Design of an antibody Fv against an ASCH domain-containing protein

The target was an ASCH domain-containing protein from Halobacteria: MSEIDADDILPNDRVQQSVSDGEITQLTRGASNRYATEGDTFEIDGDAFEVAGVERRTLGDFTDADARREGSESLAAYKRRMQRVHPGDFTWDDTDEVLTYRFDRVD

The starting Fv, numbered sequentially along its heavy (H:) and light (L:) chains, was: VH: EVQLVESGGGLVKPGGSLRLSCAASGFTFSKHNMHWVRQTPEKRLEWVATINLDGDLTYFPDSVKGRFTISRDNAKNSLYLQMNSLRAEDTAVYYCARLYKVPGRAGITFMDVWGQGTTVTVSS VL: DIVMTQTPLSLSVTPGQPASISCKSSQRLVNYFGQKPLNWYLQKPGQSPQLLIYYASNRYSGVPDRFSGSGSGTDFTLKISRVEAEDVGVYYCMQQLQVPKTFGGGTKVEIK

Every structure and every effect on binding described here was a computed prediction, not a measurement.

The first step applied H:p.Tyr59Phe + L:p.Tyr32Glu to the starting design, the initial template. H:Tyr59 had rested against the target's Pro87 and Gly88 (target residues carry no prefix). L:Tyr32 had touched Leu27, Met82 and His86 and hydrogen-bonded to Glu70. The predicted effect on binding was unfavorable. H:Phe59 kept its neighbors and added Arg84, but L:Glu32 retained only a backbone bond to Arg29, making the lost light-chain ring the likelier cost.

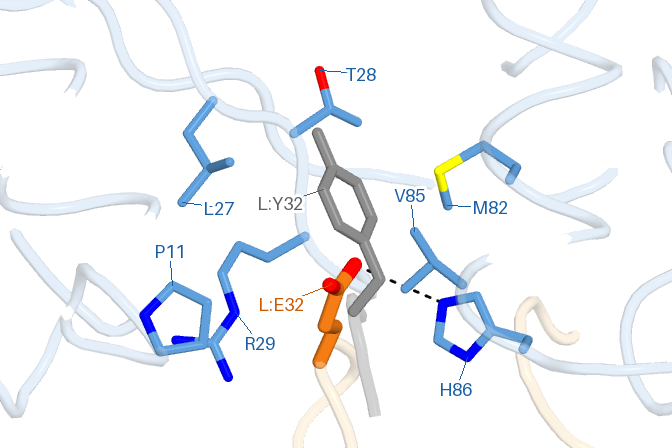
L:p.Tyr32Glu near Leu27, Met82 and His86, with the old side chain gray, the new one orange and target residues blue. The close-ups each come from a single predicted structure, whose polar contacts are dashed; a bond that most other predictions lack is treated as absent in the text.

Step two was H:p.Leu57Glu + H:p.Gly104Arg. H:Leu57 had leaned on Gln83, and the H:Gly104 backbone had bonded to Asp96 and Glu97. Bearing these swaps, the binder was predicted to bind more strongly, and it became the template. H:Glu57 only grazed Gln83, and H:Arg104 kept the same backbone bonds. The contacts did not explain the gain, although a positive charge may have suited this acidic stretch.

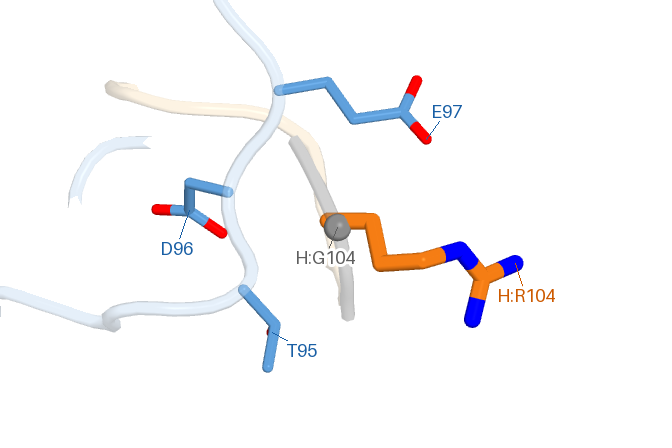
H:p.Gly104Arg beside Thr95, Asp96 and Glu97.

Step three combined H:p.Arg104Gly + H:p.Ala106Trp. H:Arg104 had held Asp96 and Glu97 through its backbone, while H:Ala106 had touched only Asp96. Following the swaps, modelled binding was reduced. H:Gly104 preserved the backbone bonds, and H:Trp106 reached a pocket lined by Leu59, Tyr78, Met82, Phe90 and Val98, but the light chain lost contacts with Arg29 and Glu70. Either that disturbance or removal of the arginine could have outweighed the new packing.

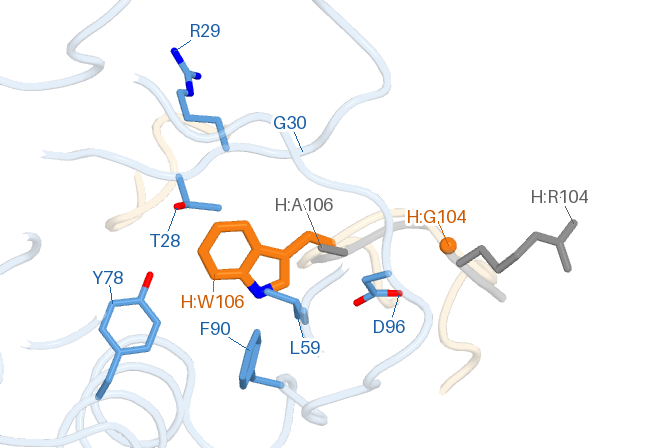
H:p.Arg104Gly + H:p.Ala106Trp with Arg29, Leu59, Tyr78 and Asp96.

Step four tried H:p.Glu57Asn + H:p.Ala106Arg, where the old residues had brushed Gln83 and rested on Asp96, respectively. The pair was likely a large setback. H:Asn57 remained peripheral. H:Arg106 hydrogen-bonded to Thr28 and Tyr78 and lay against Leu59 and Val98, while the light chain lost backbone bonds to Arg29 and Gly30. Placing a charge in this largely hydrophobic pocket was probably costly.

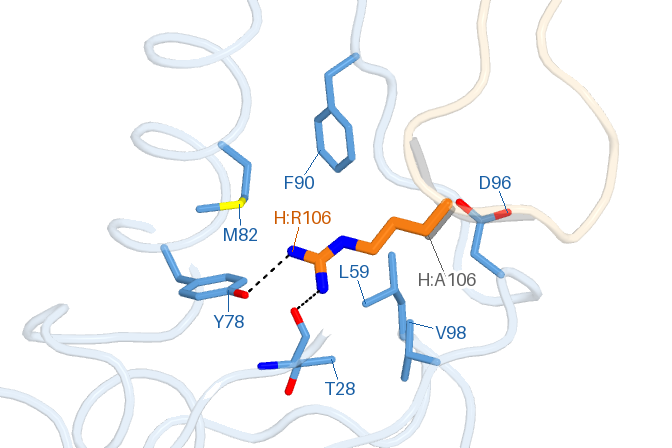
H:p.Ala106Arg among Thr28, Leu59, Tyr78 and Val98.

Step five made L:p.Asn31Thr + L:p.Gly34Asn. L:Asn31 had contacted His86, and the L:Gly34 backbone had bonded to Tyr35. The computed effect was unfavorable. Both interactions survived, and L:Asn34 added packing against Arg29 and Tyr35, though H:Thr109 stopped pressing on Asp89. These small shifts offered no clear explanation.

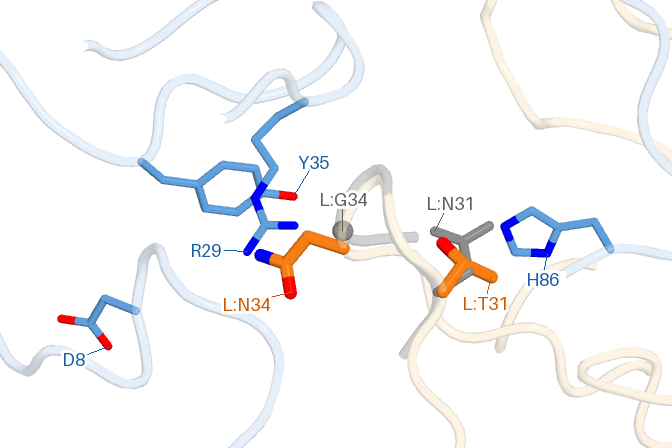
L:p.Asn31Thr + L:p.Gly34Asn near Arg29, Tyr35 and His86.

Step six was H:p.Thr109Ser + L:p.Phe33Asp. H:Thr109 had touched Asp89 and bonded to its backbone, and L:Phe33 had nestled among Arg29, Met82, His86 and Phe90. With these swaps, the binder was expected to bind less strongly. H:Ser109 kept the hydrogen bond, but L:Asp33 made only backbone bonds to Arg29 and Tyr35. A small charged group presumably could not replace the ring against methionine and aromatic neighbors.

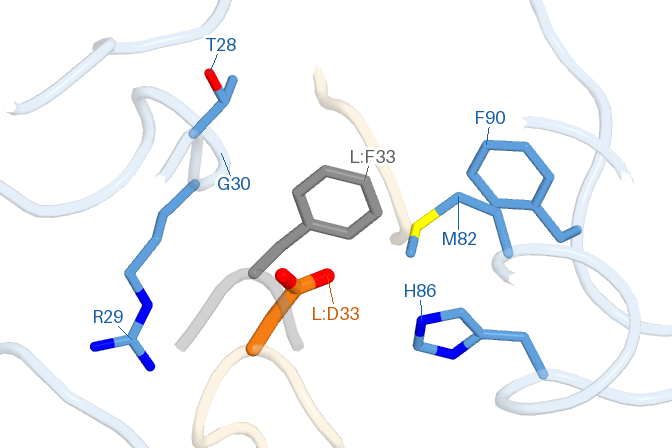
L:p.Phe33Asp beside Arg29, Met82, His86 and Phe90.

Step seven paired H:p.Ala106Trp + H:p.Thr109Tyr, replacing small residues that had contacted only Asp96 and Asp89, respectively. Predicted binding was enhanced, and this design became the template. H:Trp106 settled against Arg29, Gly30, Leu59, Met82 and Val98. H:Tyr109 covered His86, Asp89 and Phe90 and bonded to the Thr91 backbone. The larger rings plausibly buried more nonpolar surface. Since the same tryptophan had appeared in a losing pair in step three, the gain may have depended on H:Tyr109, H:Arg104 or both.

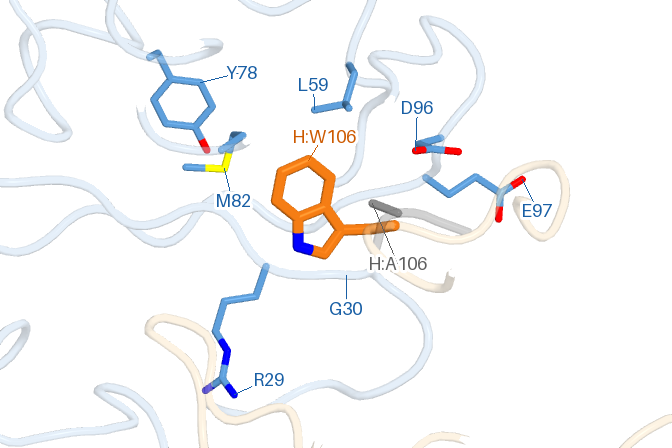
H:p.Ala106Trp among Arg29, Gly30, Leu59 and Met82.

Step eight tried H:p.Arg104His + L:p.Tyr32Glu. In the new template, H:Arg104 had formed a salt bridge with Glu97, and L:Tyr32 had lain against Val15 and Val85. This was likely a setback. H:His104 bonded to Thr95 but gave up the bridge, while L:Glu32 paired with Arg81 and left Val15. The new polar contacts apparently did not repay the lost positive charge and aromatic packing.

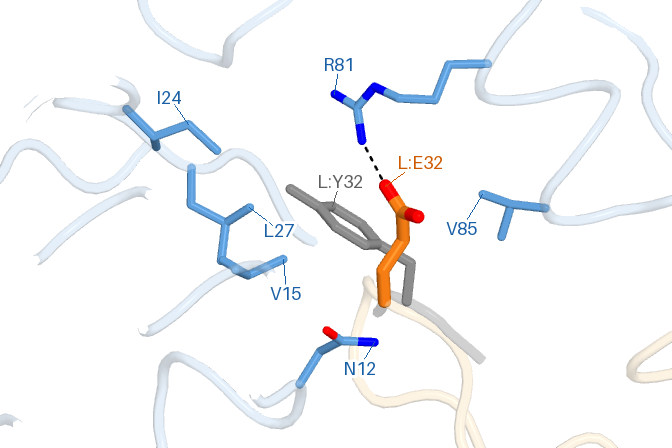
L:p.Tyr32Glu near Asn12, Val15, Arg81 and Val85.

Step nine made H:p.Arg105Asp + H:p.Tyr109Ser. H:Arg105 had bonded to Ser32 and, through its backbone, Asp96, while H:Tyr109 had spanned His86, Asp89 and Phe90. The prediction was strongly unfavorable. H:Asp105 held Ser32 but released Asp96, and H:Ser109 merely bonded to the Asp89 backbone. Removing the ring while adding negative charge near an acidic loop probably compounded the damage.

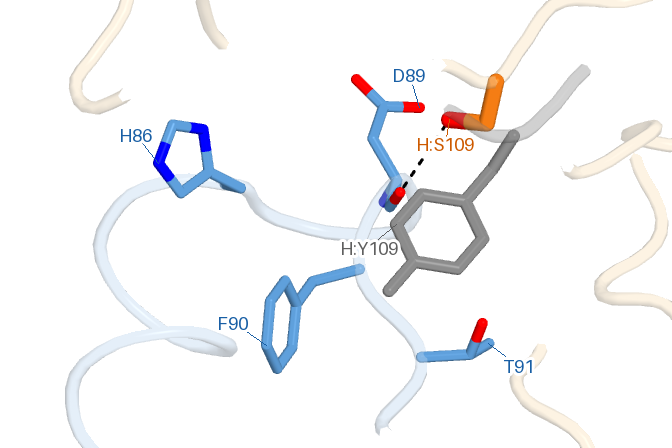
H:p.Tyr109Ser beside His86, Asp89, Phe90 and Thr91.

Step ten was H:p.Trp106Lys + H:p.Tyr109Gln. The tryptophan had occupied the pocket around Leu59, Met82 and Val98, and the tyrosine had covered His86, Asp89 and Phe90. Carrying both swaps, the binder was predicted to bind far less strongly. It could not be placed reliably on the target, so its contacts were unknown. Flexible polar side chains were presumably poor substitutes for the two rings.

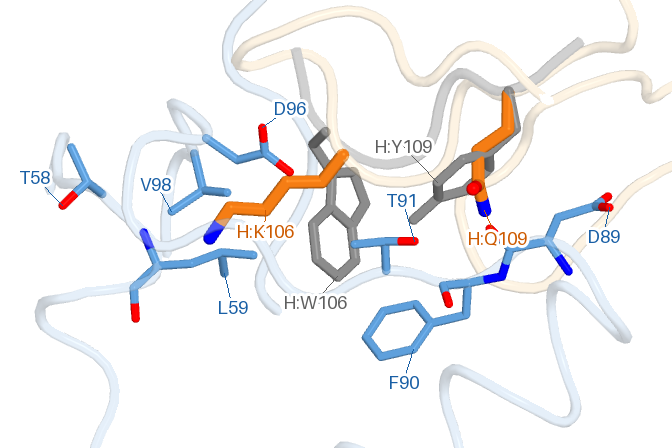
H:p.Trp106Lys + H:p.Tyr109Gln laid onto the template's pose, near Leu59, Asp89, Phe90 and Val98.

Step eleven combined H:p.Leu99Pro + L:p.Tyr32Ser. H:Leu99 had touched Asp89, and L:Tyr32 had rested on Val15 and Val85. After the swaps, computed binding was sharply reduced. H:Pro99 made no lasting contact, and L:Ser32 traded the valine packing for a hydrogen bond to His86. Lost packing at both sites was the likely cause, and proline may also have strained the heavy-chain loop.

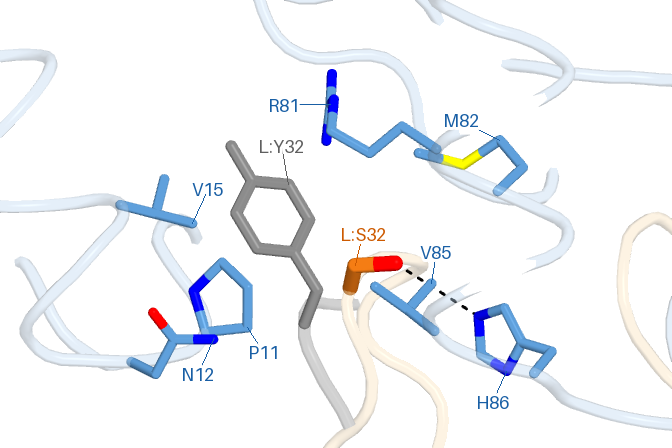
L:p.Tyr32Ser near Val15, Val85 and His86.

Step twelve tried H:p.Val102Pro + L:p.Gly34Leu. H:Val102 had scarcely reached Asp96, and L:Gly34 had skimmed Pro11 and Arg29. The pair was likely an improvement and was carried into the template. H:Pro102 stayed at the margin, whereas L:Leu34 fitted against Ile9, Pro11 and Tyr35. Covering that hydrophobic patch was a plausible source of the gain, though loop stiffening by proline could not be excluded.

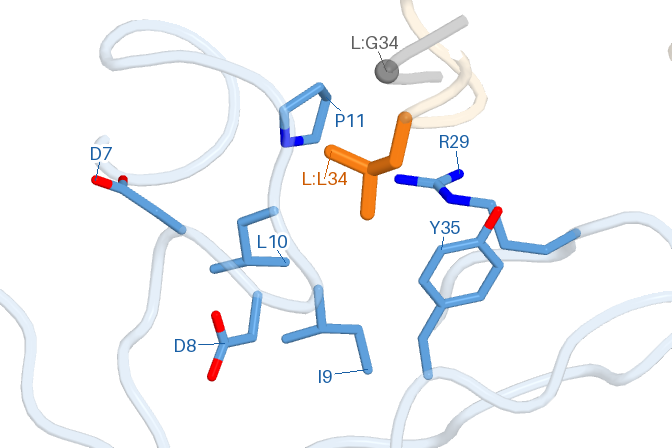
L:p.Gly34Leu beside Ile9, Pro11, Arg29 and Tyr35.

Step thirteen made H:p.Leu99Pro + H:p.Lys101Arg. H:Leu99 had leaned on Asp89, and H:Lys101 had formed a salt bridge with Asp96. The modelled effect was unfavorable. H:Arg101 kept the bridge, but H:Pro99 again lost contact, and the backbones of H:Arg104 and H:Arg105 let go of Asp96. With the charge conserved, proline was the stronger suspect, although it was never tested alone.

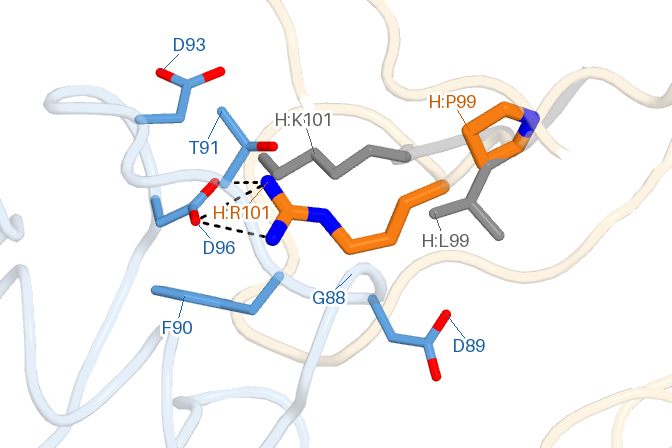
H:p.Leu99Pro + H:p.Lys101Arg near Asp89, Asp93 and Asp96.

Step fourteen was H:p.Gly107Asn + L:p.Pro37Val. Neither old residue had touched the target consistently. Bearing these swaps, the binder was predicted to bind more strongly, and it became the template. H:Asn107 lay against His86 and hydrogen-bonded to it, and H:Tyr109 regained contacts with His86 and Thr91 that had lapsed in step twelve. A polar partner for the histidine probably helped, though L:Val37, still away from the target, may have acted through loop shape.

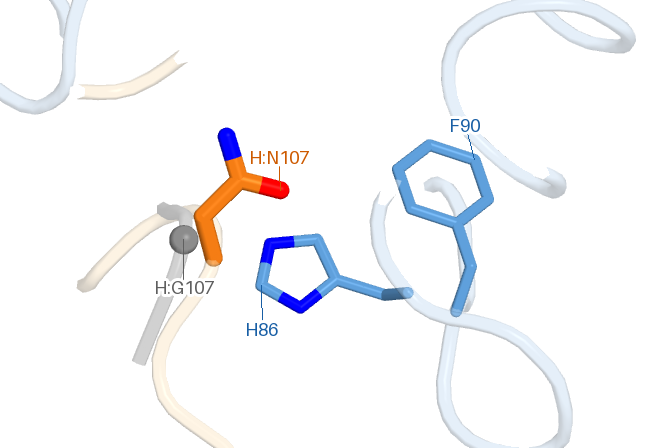
H:p.Gly107Asn beside His86 and Phe90.

Step fifteen paired H:p.Tyr59Thr + L:p.Lys101Glu. H:Tyr59 had rested on Gly88, while L:Lys101 had bonded to the Pro87 backbone and formed a salt bridge with Asp89. Following the swaps, predicted binding was reduced. H:Thr59 fell out of steady contact, and L:Glu101 only brushed Pro87. The charge reversal probably mattered, since glutamate can neither pair with aspartate nor donate a hydrogen bond to a backbone carbonyl.

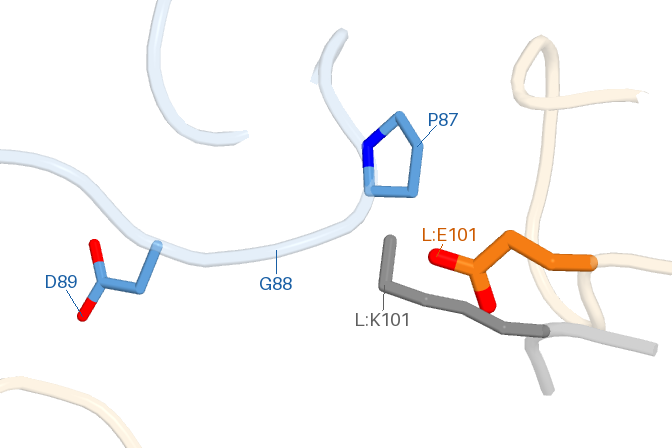
L:p.Lys101Glu near Pro87, Gly88 and Asp89.

Step sixteen tried H:p.Asn33Asp + H:p.Tyr59Leu. H:Asn33 had bonded to the backbone of Gly88, which H:Tyr59 had also touched. This was likely a setback. H:Asp33 lost the bond and sat close to the similarly charged Asp89, while H:Leu59 hardly reached Pro87 and Gly88. Repulsion and looser packing may both have contributed.

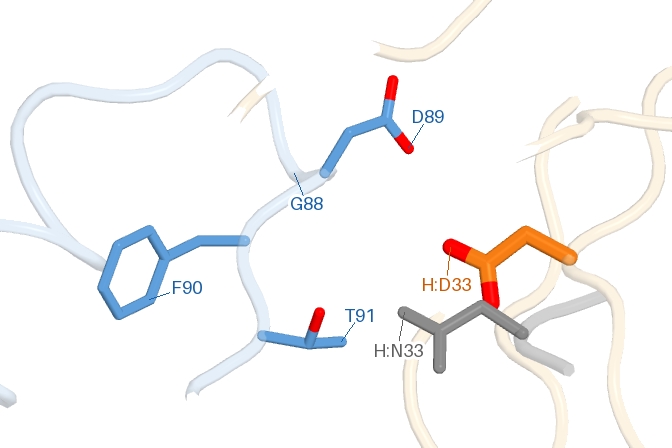
H:p.Asn33Asp beside Gly88 and Asp89.

The best design was the template from step fourteen, carrying H:p.Leu57Glu + H:p.Val102Pro + H:p.Gly104Arg + H:p.Ala106Trp + H:p.Gly107Asn + H:p.Thr109Tyr + L:p.Gly34Leu + L:p.Pro37Val. It was predicted to be far better than the start, with a confidently modelled interface. Its sequence was: VH: EVQLVESGGGLVKPGGSLRLSCAASGFTFSKHNMHWVRQTPEKRLEWVATINLDGDETYFPDSVKGRFTISRDNAKNSLYLQMNSLRAEDTAVYYCARLYKPPRRWNIYFMDVWGQGTTVTVSS VL: DIVMTQTPLSLSVTPGQPASISCKSSQRLVNYFLQKVLNWYLQKPGQSPQLLIYYASNRYSGVPDRFSGSGSGTDFTLKISRVEAEDVGVYYCMQQLQVPKTFGGGTKVEIK

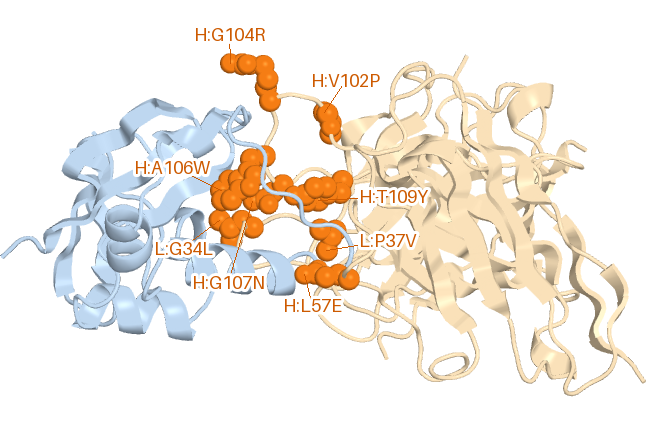
The final complex, with the target pale blue, the binder pale orange and side chains that differ from the start as orange spheres.

Because swaps always came in pairs, the preferences at single positions remained inferences. The predictions favored large aromatic or aliphatic side chains on the target's nonpolar surfaces: H:Trp106 in the pocket of Leu59, Tyr78 and Val98, H:Tyr109 over His86 and Phe90, L:Tyr32 and L:Phe33 around Met82 and Val85, and L:Leu34 against Ile9, Pro11 and Tyr35.

They also favored positive charge facing the acidic residues, with L:Lys101 at Asp89, H:Lys101 at Asp93 and Asp96, and H:Arg104 and H:Arg105 along Asp96 and Glu97. The loop from His86 to Asp89 was best served by neutral hydrogen-bonding groups at H:Asn33 and H:Asn107, supported by packing from H:Tyr59 and H:Leu99.

The predictions disfavored acidic side chains near Asp89 or Asp96, charged residues in the H:Trp106 pocket, small or polar replacements for the interface rings, and proline in place of H:Leu99. Added contacts alone did not ensure a predicted gain, particularly when neighboring loops lost theirs.